The target is the bacterial metalloregulation DNA-binding stress protein.

Target sequence: MSNKKLTQSEVNDAHKLQTRSLTTPTDLTPKATKEVGAAMNAILADVFALYLKTKNFHWHVSGPHFRDYHLMLDEQGDQLFAMTDPIAERVRKIGGMTLRSISQISKMQRIKDNNAEFVEPLDMLAELCQDNQSLAAELRNAHVVCDENNDISTASLIENWIDETERRTWFLFEACRRAETSGH

Starting binder sequence: QEYEVPEEAMDELEAYLAENYPEVLAAADGDEDALLDAALDYLLNEGDQVLIRYLLEHIFPYPFRQLEAERR

Predicted starting complex, target first:
């Protein structure tokens, strides 16, 4: 029963890996970093996907309520984009790595794309309403992971993001409400 | 010149790899002496920042302290 004796080659490799380290200081365990990082990267992928779909509908919306929907969706797109950096930076602050590319987003996103040539304006709002509801539910799931791993600061940010997401949901829902009876 | 990692730290590394990096453990083929080399080869070829952090925190302090002591 003996200690492991390192060869010079292993020592040289250890030094090489030290220069490749992106490790940041954290008192979270490697397990906590892995679990919270995975949950947050999945949220980040969803947020990027929802951002793009919101902008897609912002660009393509039409009809008698064009100005209201165009401006609302632009504002909601800005909110979604604004949360991307804080999400990615939390993963880095806890010692994790975050998404590097569109292909990684596409593999991880749970929000579905909509590539249809035409989408009715009210169907755009209803789809985004459902997507924001799904995002709020996934944020709650990520919050549980943070609690289980003692990542209090990430949990605190998620609480604010849940409120913002539910506000987007509410605005989308009310804009759809009885809009089909317009014109009286 | 060779530097040492305690047997206890190597046992913990084996358990960690079994849970989190079974392909690396398999590459060592049950040889405890090959375990660290398998992890180093994996990292140099594939890269994995979480495993690099583990080695820096739990394995590499031992040889790096020994190197520092020699230069004093």

All structures and binding effects described here were predicted by computation, and none was measured.

The first mutant made the substitutions E7R and L40Q in the binder and was expected to bind more weakly than the starting design. E7, in helix 1, had touched target M1 and formed a backbone hydrogen bond with target N3, while L40, in helix 3, had rested against target E10 and D13. The mutant could not be placed reliably on the target, so its contacts offered no explanation. The starting design remained the current lead.

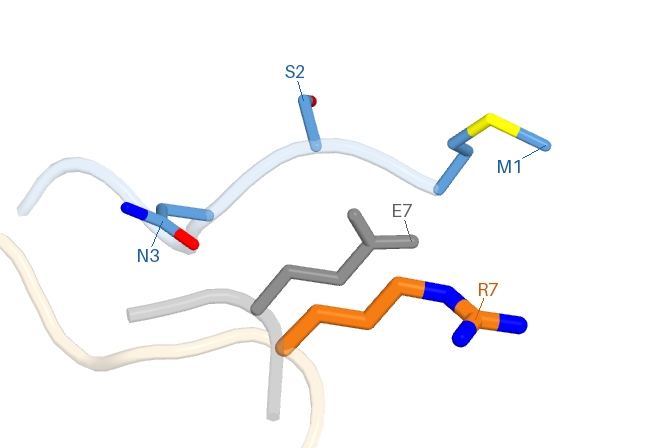
Binder substitution E7R beside target M1, S2 and N3, with the old side chain in gray, the new one in orange and target residues in blue. Each close-up shows one of several predicted models, with close polar atoms joined by dashes; the text goes by what most predictions agree on, which may be fewer bonds.

Combining E7R and L40Q with R53K also gave a weaker predicted binder. In the current lead, R53 on helix 4 lay against target T23 and P30 and hydrogen-bonded to target T33 and the backbone of target L28. Lysine offers fewer hydrogen-bond donors than arginine, but without a dependable model of the complex its effect was unclear.

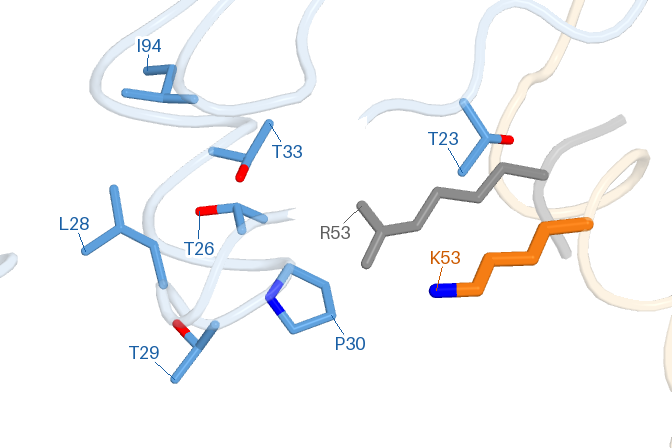
R53K among target residues including T23, L28, P30 and T33.

With E4D, L36I and L67Y, binding was expected to stay about the same, and the current lead was kept. In the binder's N-terminal loop, D4 gave up the hydrogen bond from E4 to target N3 and formed a salt bridge with target K5. Binder I36 touched target L6 as leucine had, and Y67 on helix 4 reached target V11 as well as H15. The gains and losses may have offset one another.

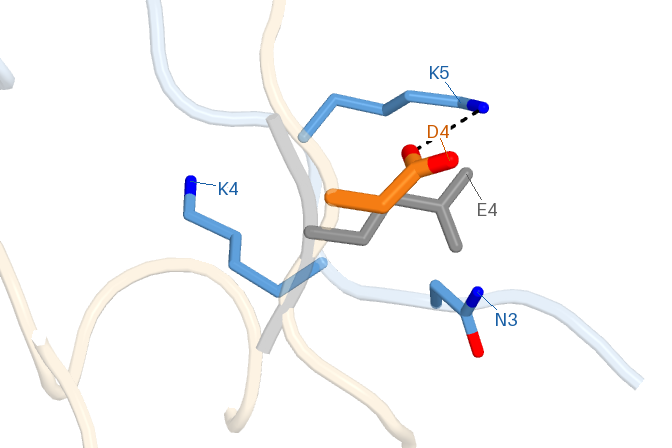
E4D next to target N3, K4 and K5.

The mutant carrying E4Y and L56N was expected to be a weaker binder. Binder E4 had hydrogen-bonded to target N3 and lain along target K5, and L56 on helix 4 had leaned on target Q18. No trustworthy pose emerged, though removing an acid near a lysine or making a packing residue polar could each have hurt.

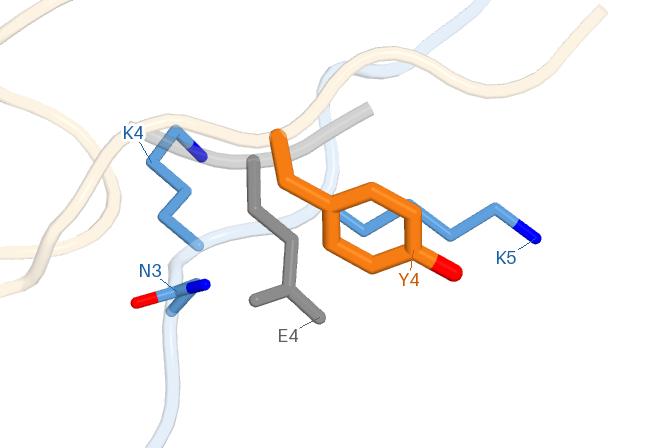
E4Y with target N3, K4 and K5.

Y3I together with F60W lowered the predicted binding strength. Y3, in the binder's N-terminal loop, had paired its backbone with that of target L6 and touched target V11, while F60 on helix 4 had covered target A14. A branched side chain might disturb that pairing, and a larger ring might crowd the target helix, but the modelled complex was too uncertain to tell.

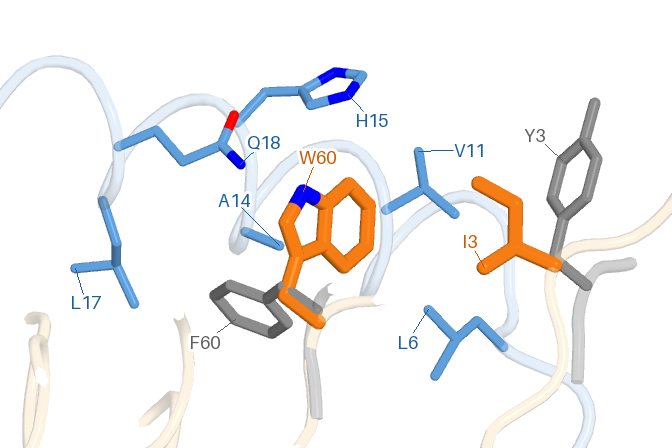
Y3I and F60W with target L6, V11, A14, H15, L17 and Q18.

The mutant carrying L40Q, L43A and R53K was expected to be a stronger binder, and it became the current lead. On binder helix 3, Q40 met target A14 and L17, whereas L40 had met E10 and D13. The small A43 only grazed target L17, and neighbouring binder L44 gained a backbone hydrogen bond with target R20. Of the arginine's contacts, binder K53 kept only target T23. Less bulk at position 43 may have let the helix settle differently, although this mutant alone could not separate the three effects.

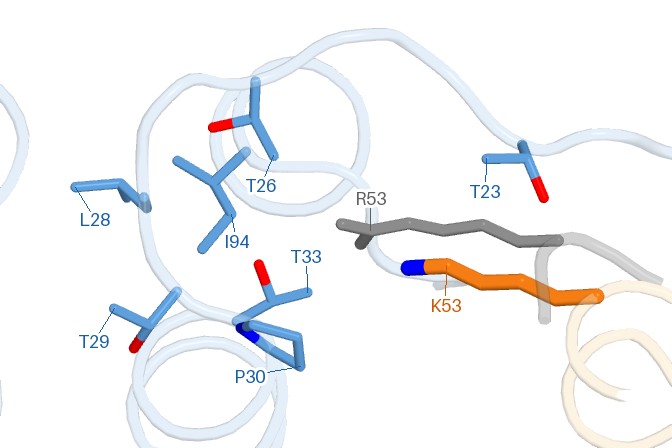
R53K shown with nearby target residues, including T23, T26, P30 and T33.

The reversions Q40L and K53R left expected binding essentially unchanged, so the current lead kept Q40 and K53. Binder L40 lay against target E10, D13 and L17, and R53 touched only target T23, as the lysine had. Because this mutant differed from the starting design by L43A alone, it pointed to that substitution as the main source of the preceding gain.

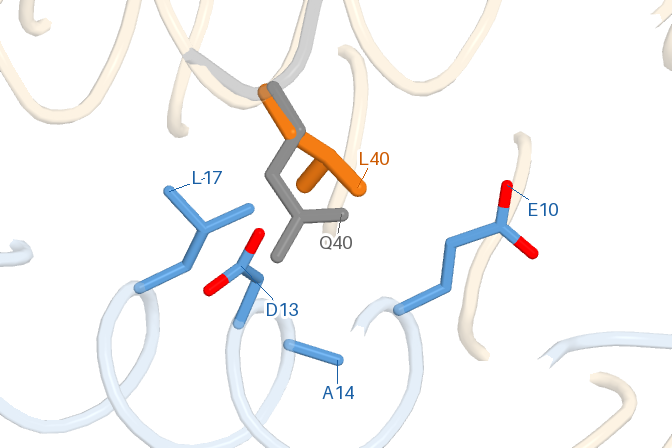
Q40L facing target E10, D13, A14 and L17.

E2G and L36R produced what was expected to be a much weaker binder. E2, in the binder's N-terminal loop, had formed a salt bridge with target K5, and L36 on helix 3 had sat against target L6. The mutant found no convincing position on the target. Glycine would remove the charge pair and loosen the loop, while arginine would bring a charge to a nonpolar contact, so either could have contributed.

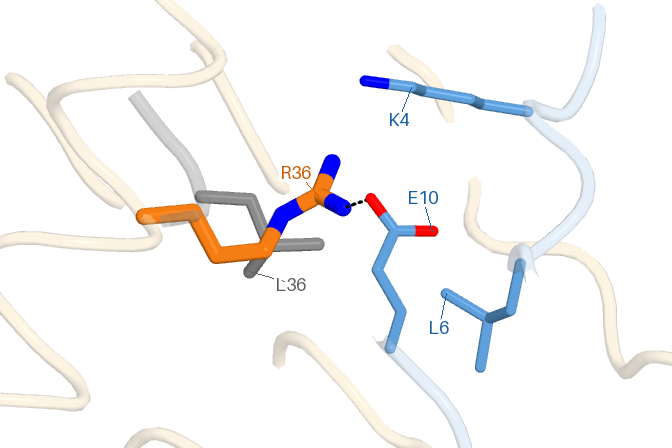
L36R near target K4, L6 and E10.

For L44Y, L55K and F64T, the prediction was far weaker binding. Binder L44 on helix 3 and L55 on helix 4 had both contacted target L17, and binder F64 had spread across target V11, A14, H15 and Q18. The new contacts could not be established. A plausible inference was that the substitutions together spoiled the nonpolar surface cradling this target helix.

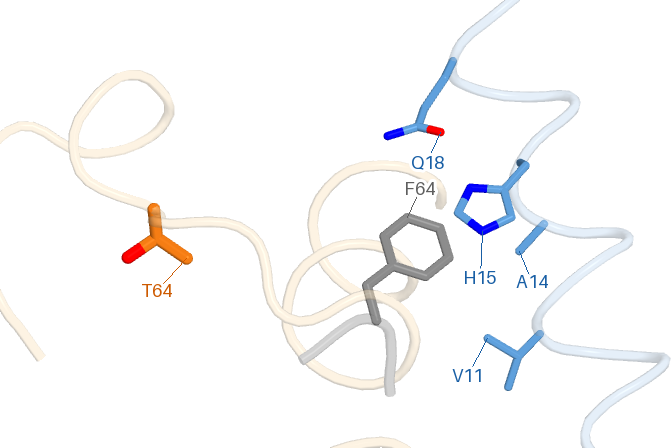
F64T, overlaid on the earlier design's pose, with target V11, A14, H15 and Q18.

The mutant with Y16F and P63Y was expected to be a much stronger binder and took over as the current lead. On binder helix 1, Y16 had made no consistent target contact, whereas F16 rested on target P30. On helix 4, P63 had touched target L6 and V11. Y63 kept both, extended to target A14 and H15, and hydrogen-bonded to that histidine. Tyrosine probably suited this patch by offering a broad ring with a polar tip, and replacing proline may also have steadied the helix. Neither substitution was tested alone.

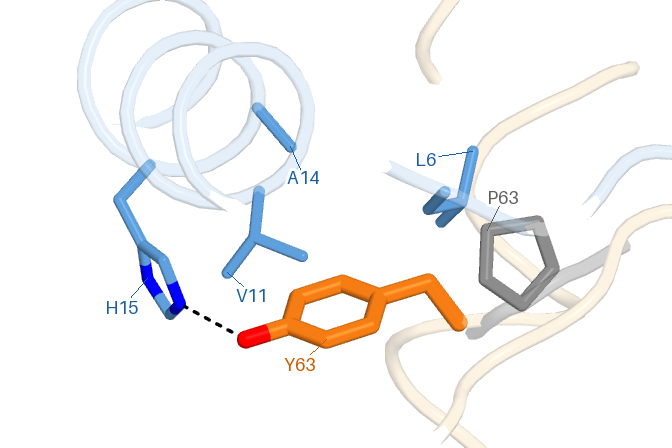
P63Y against target L6, V11, A14 and H15.

Pairing E7R with N20V gave a stronger predicted binder, and both were carried into the current lead. On binder helix 1, R7 kept the backbone hydrogen bond with target N3 and added contact with target M1. Binder V20 likewise kept its backbone bond with target K34 and now touched target K31, perhaps along the nonpolar part of the lysine. Nearby, binder E23 gained a salt bridge with target K34. E7R had earlier appeared in two mutants predicted to be weaker, so its own contribution remained uncertain.

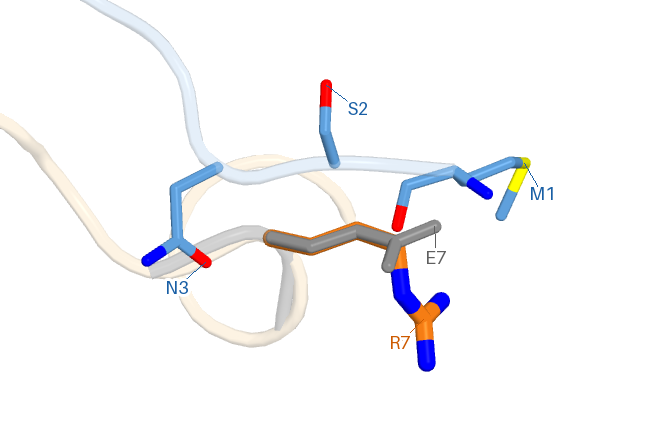
E7R alongside target M1, S2 and N3.

A mutant with V5Y, F16M and Q49V was expected to bind much more weakly. Q49 on binder helix 4 had hydrogen-bonded to the backbone of target R20, L22 and T23. V49 still lay against that stretch, but its side chain could make none of those bonds. Binder Y5 preserved the backbone pairing with target K4, and M16 still touched target P30. The lost glutamine bonds were thus the most visible likely cause, though not an isolated one.

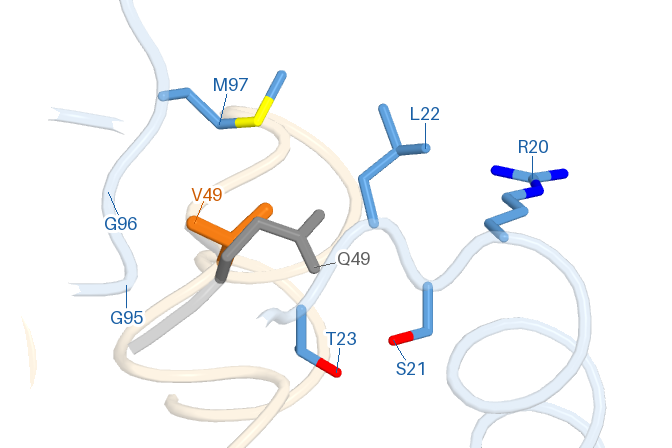
Q49V beside target R20 to T23 and G95 to M97.

K53S, L56D and Y63A, all on binder helix 4, made for a far weaker expected binder. S53 stayed against target T23 but lacked the lysine's hydrogen bond to the backbone of target T24. L56 had pressed on target L17 and Q18, whereas D56 scarcely reached Q18. A63 only brushed target L6 and V11 and lost target A14 and H15 altogether. The shorter side chains apparently left much of the target helix uncovered.

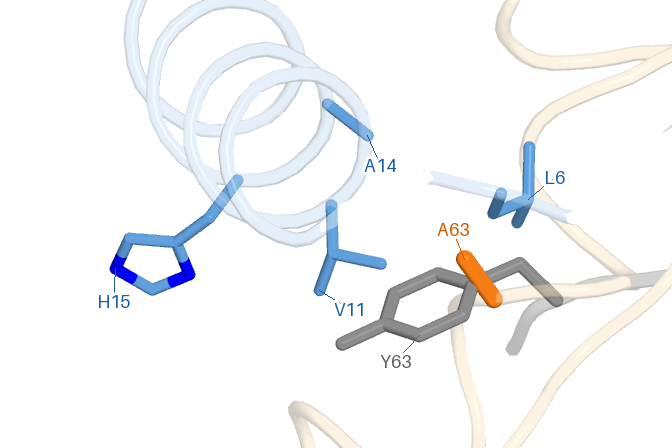
Y63A with target L6, V11, A14 and H15.

When Y3L was combined with E23H, predicted binding fell sharply. Binder Y3 had lain against target L6 and paired with its backbone, and E23 on helix 2 had held the salt bridge to target K34. A mostly neutral histidine would be a poor replacement in that charge pair, but no reliable complex was obtained to show what either new residue did.

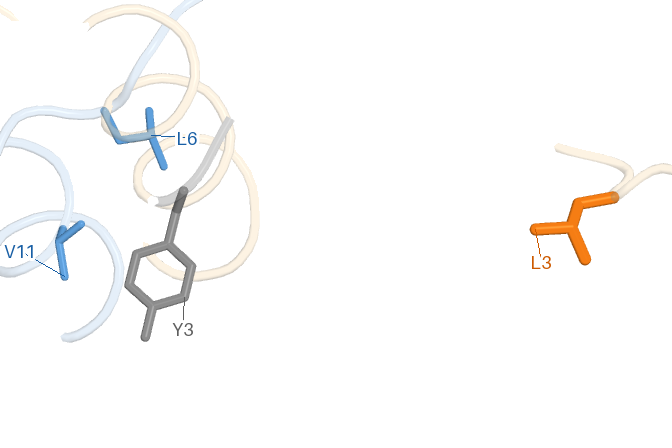
Y3L, superimposed on the earlier design's pose, with target L6 and V11.

The mutant bearing D33Y, Q49I and L67S was expected to be a much weaker binder. D33 on binder helix 3 had made a backbone hydrogen bond with target K4, and binder L67 had only skimmed target H15. The mutant's placement was unresolved. Still, isoleucine, like valine, could not reproduce the bonds from binder Q49 to the target backbone, which suggested a shared cause for the two results.

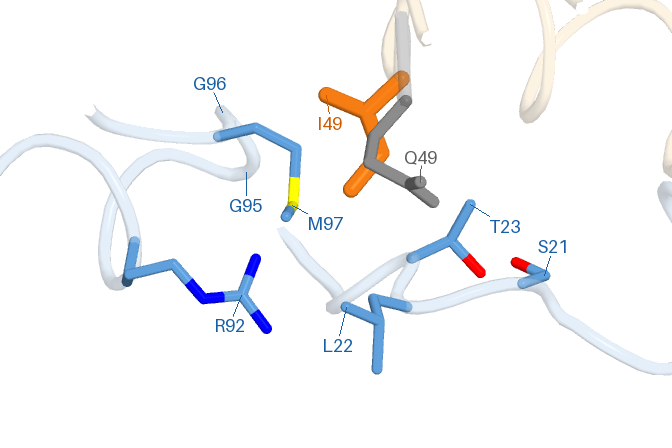
Q49I among target residues including S21, L22, T23 and M97.

With E4F, L44E and L56N, the design was expected to bind far more weakly. Binder F4 stayed beside target N3 and K5 but lost the hydrogen bond to N3. Binder L44 had spanned target D13, K16, L17 and R20, while E44 formed a salt bridge with K16, left L17 and R20, and brought its negative charge close to D13. Binder N56 kept target Q18 but also lost L17. The new salt bridge seemingly could not make up for the repulsion and lost packing.

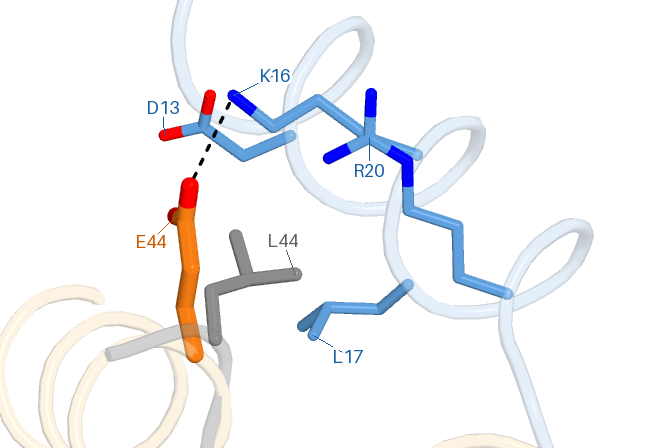
L44E facing target D13, K16, L17 and R20.

The best design overall carried E7R, Y16F, N20V, L40Q, L43A, R53K and P63Y. It was expected to be a much stronger binder than the starting design, and its interface was modelled with confidence.

Final binder sequence: QEYEVPREAMDELEAFLAEVYPEVLAAADGDEDALLDAAQDYALNEGDQVLIKYLLEHIFPYYFRQLEAERR

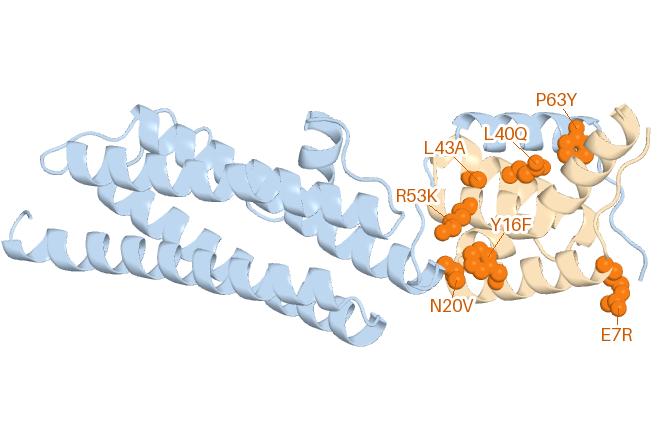
The whole final complex, with the target in pale blue, the binder in pale orange and side chains that differ from the start as orange spheres.

Taken together, the predictions favored a binder that paired the backbone of positions 3 and 5 with target L6 and K4, with acidic side chains at 2 and 4 near target K5. Along the target helix, they favored nonpolar packing from binder L44, L55 and L56 around target L17, a small residue at 43, and aromatic rings at 60, 63 and 64 around target A14, with Y63 bonding to target H15. Farther along, the preferred design used Q49 to bond to the target backbone, F16 and V20 to cover target P30 and K31, and E23 to pair with target K34. With A43 present, binder positions 40 and 53 accepted either glutamine with lysine or leucine with arginine.

The predictions argued against aliphatic replacements at binder positions 3 and 49, polar or charged residues at 55, 56 and 64, arginine at 36, alanine at 63, and an acid at 44 beside target D13. Since these substitutions came in combinations, the preference at any one position remained an inference.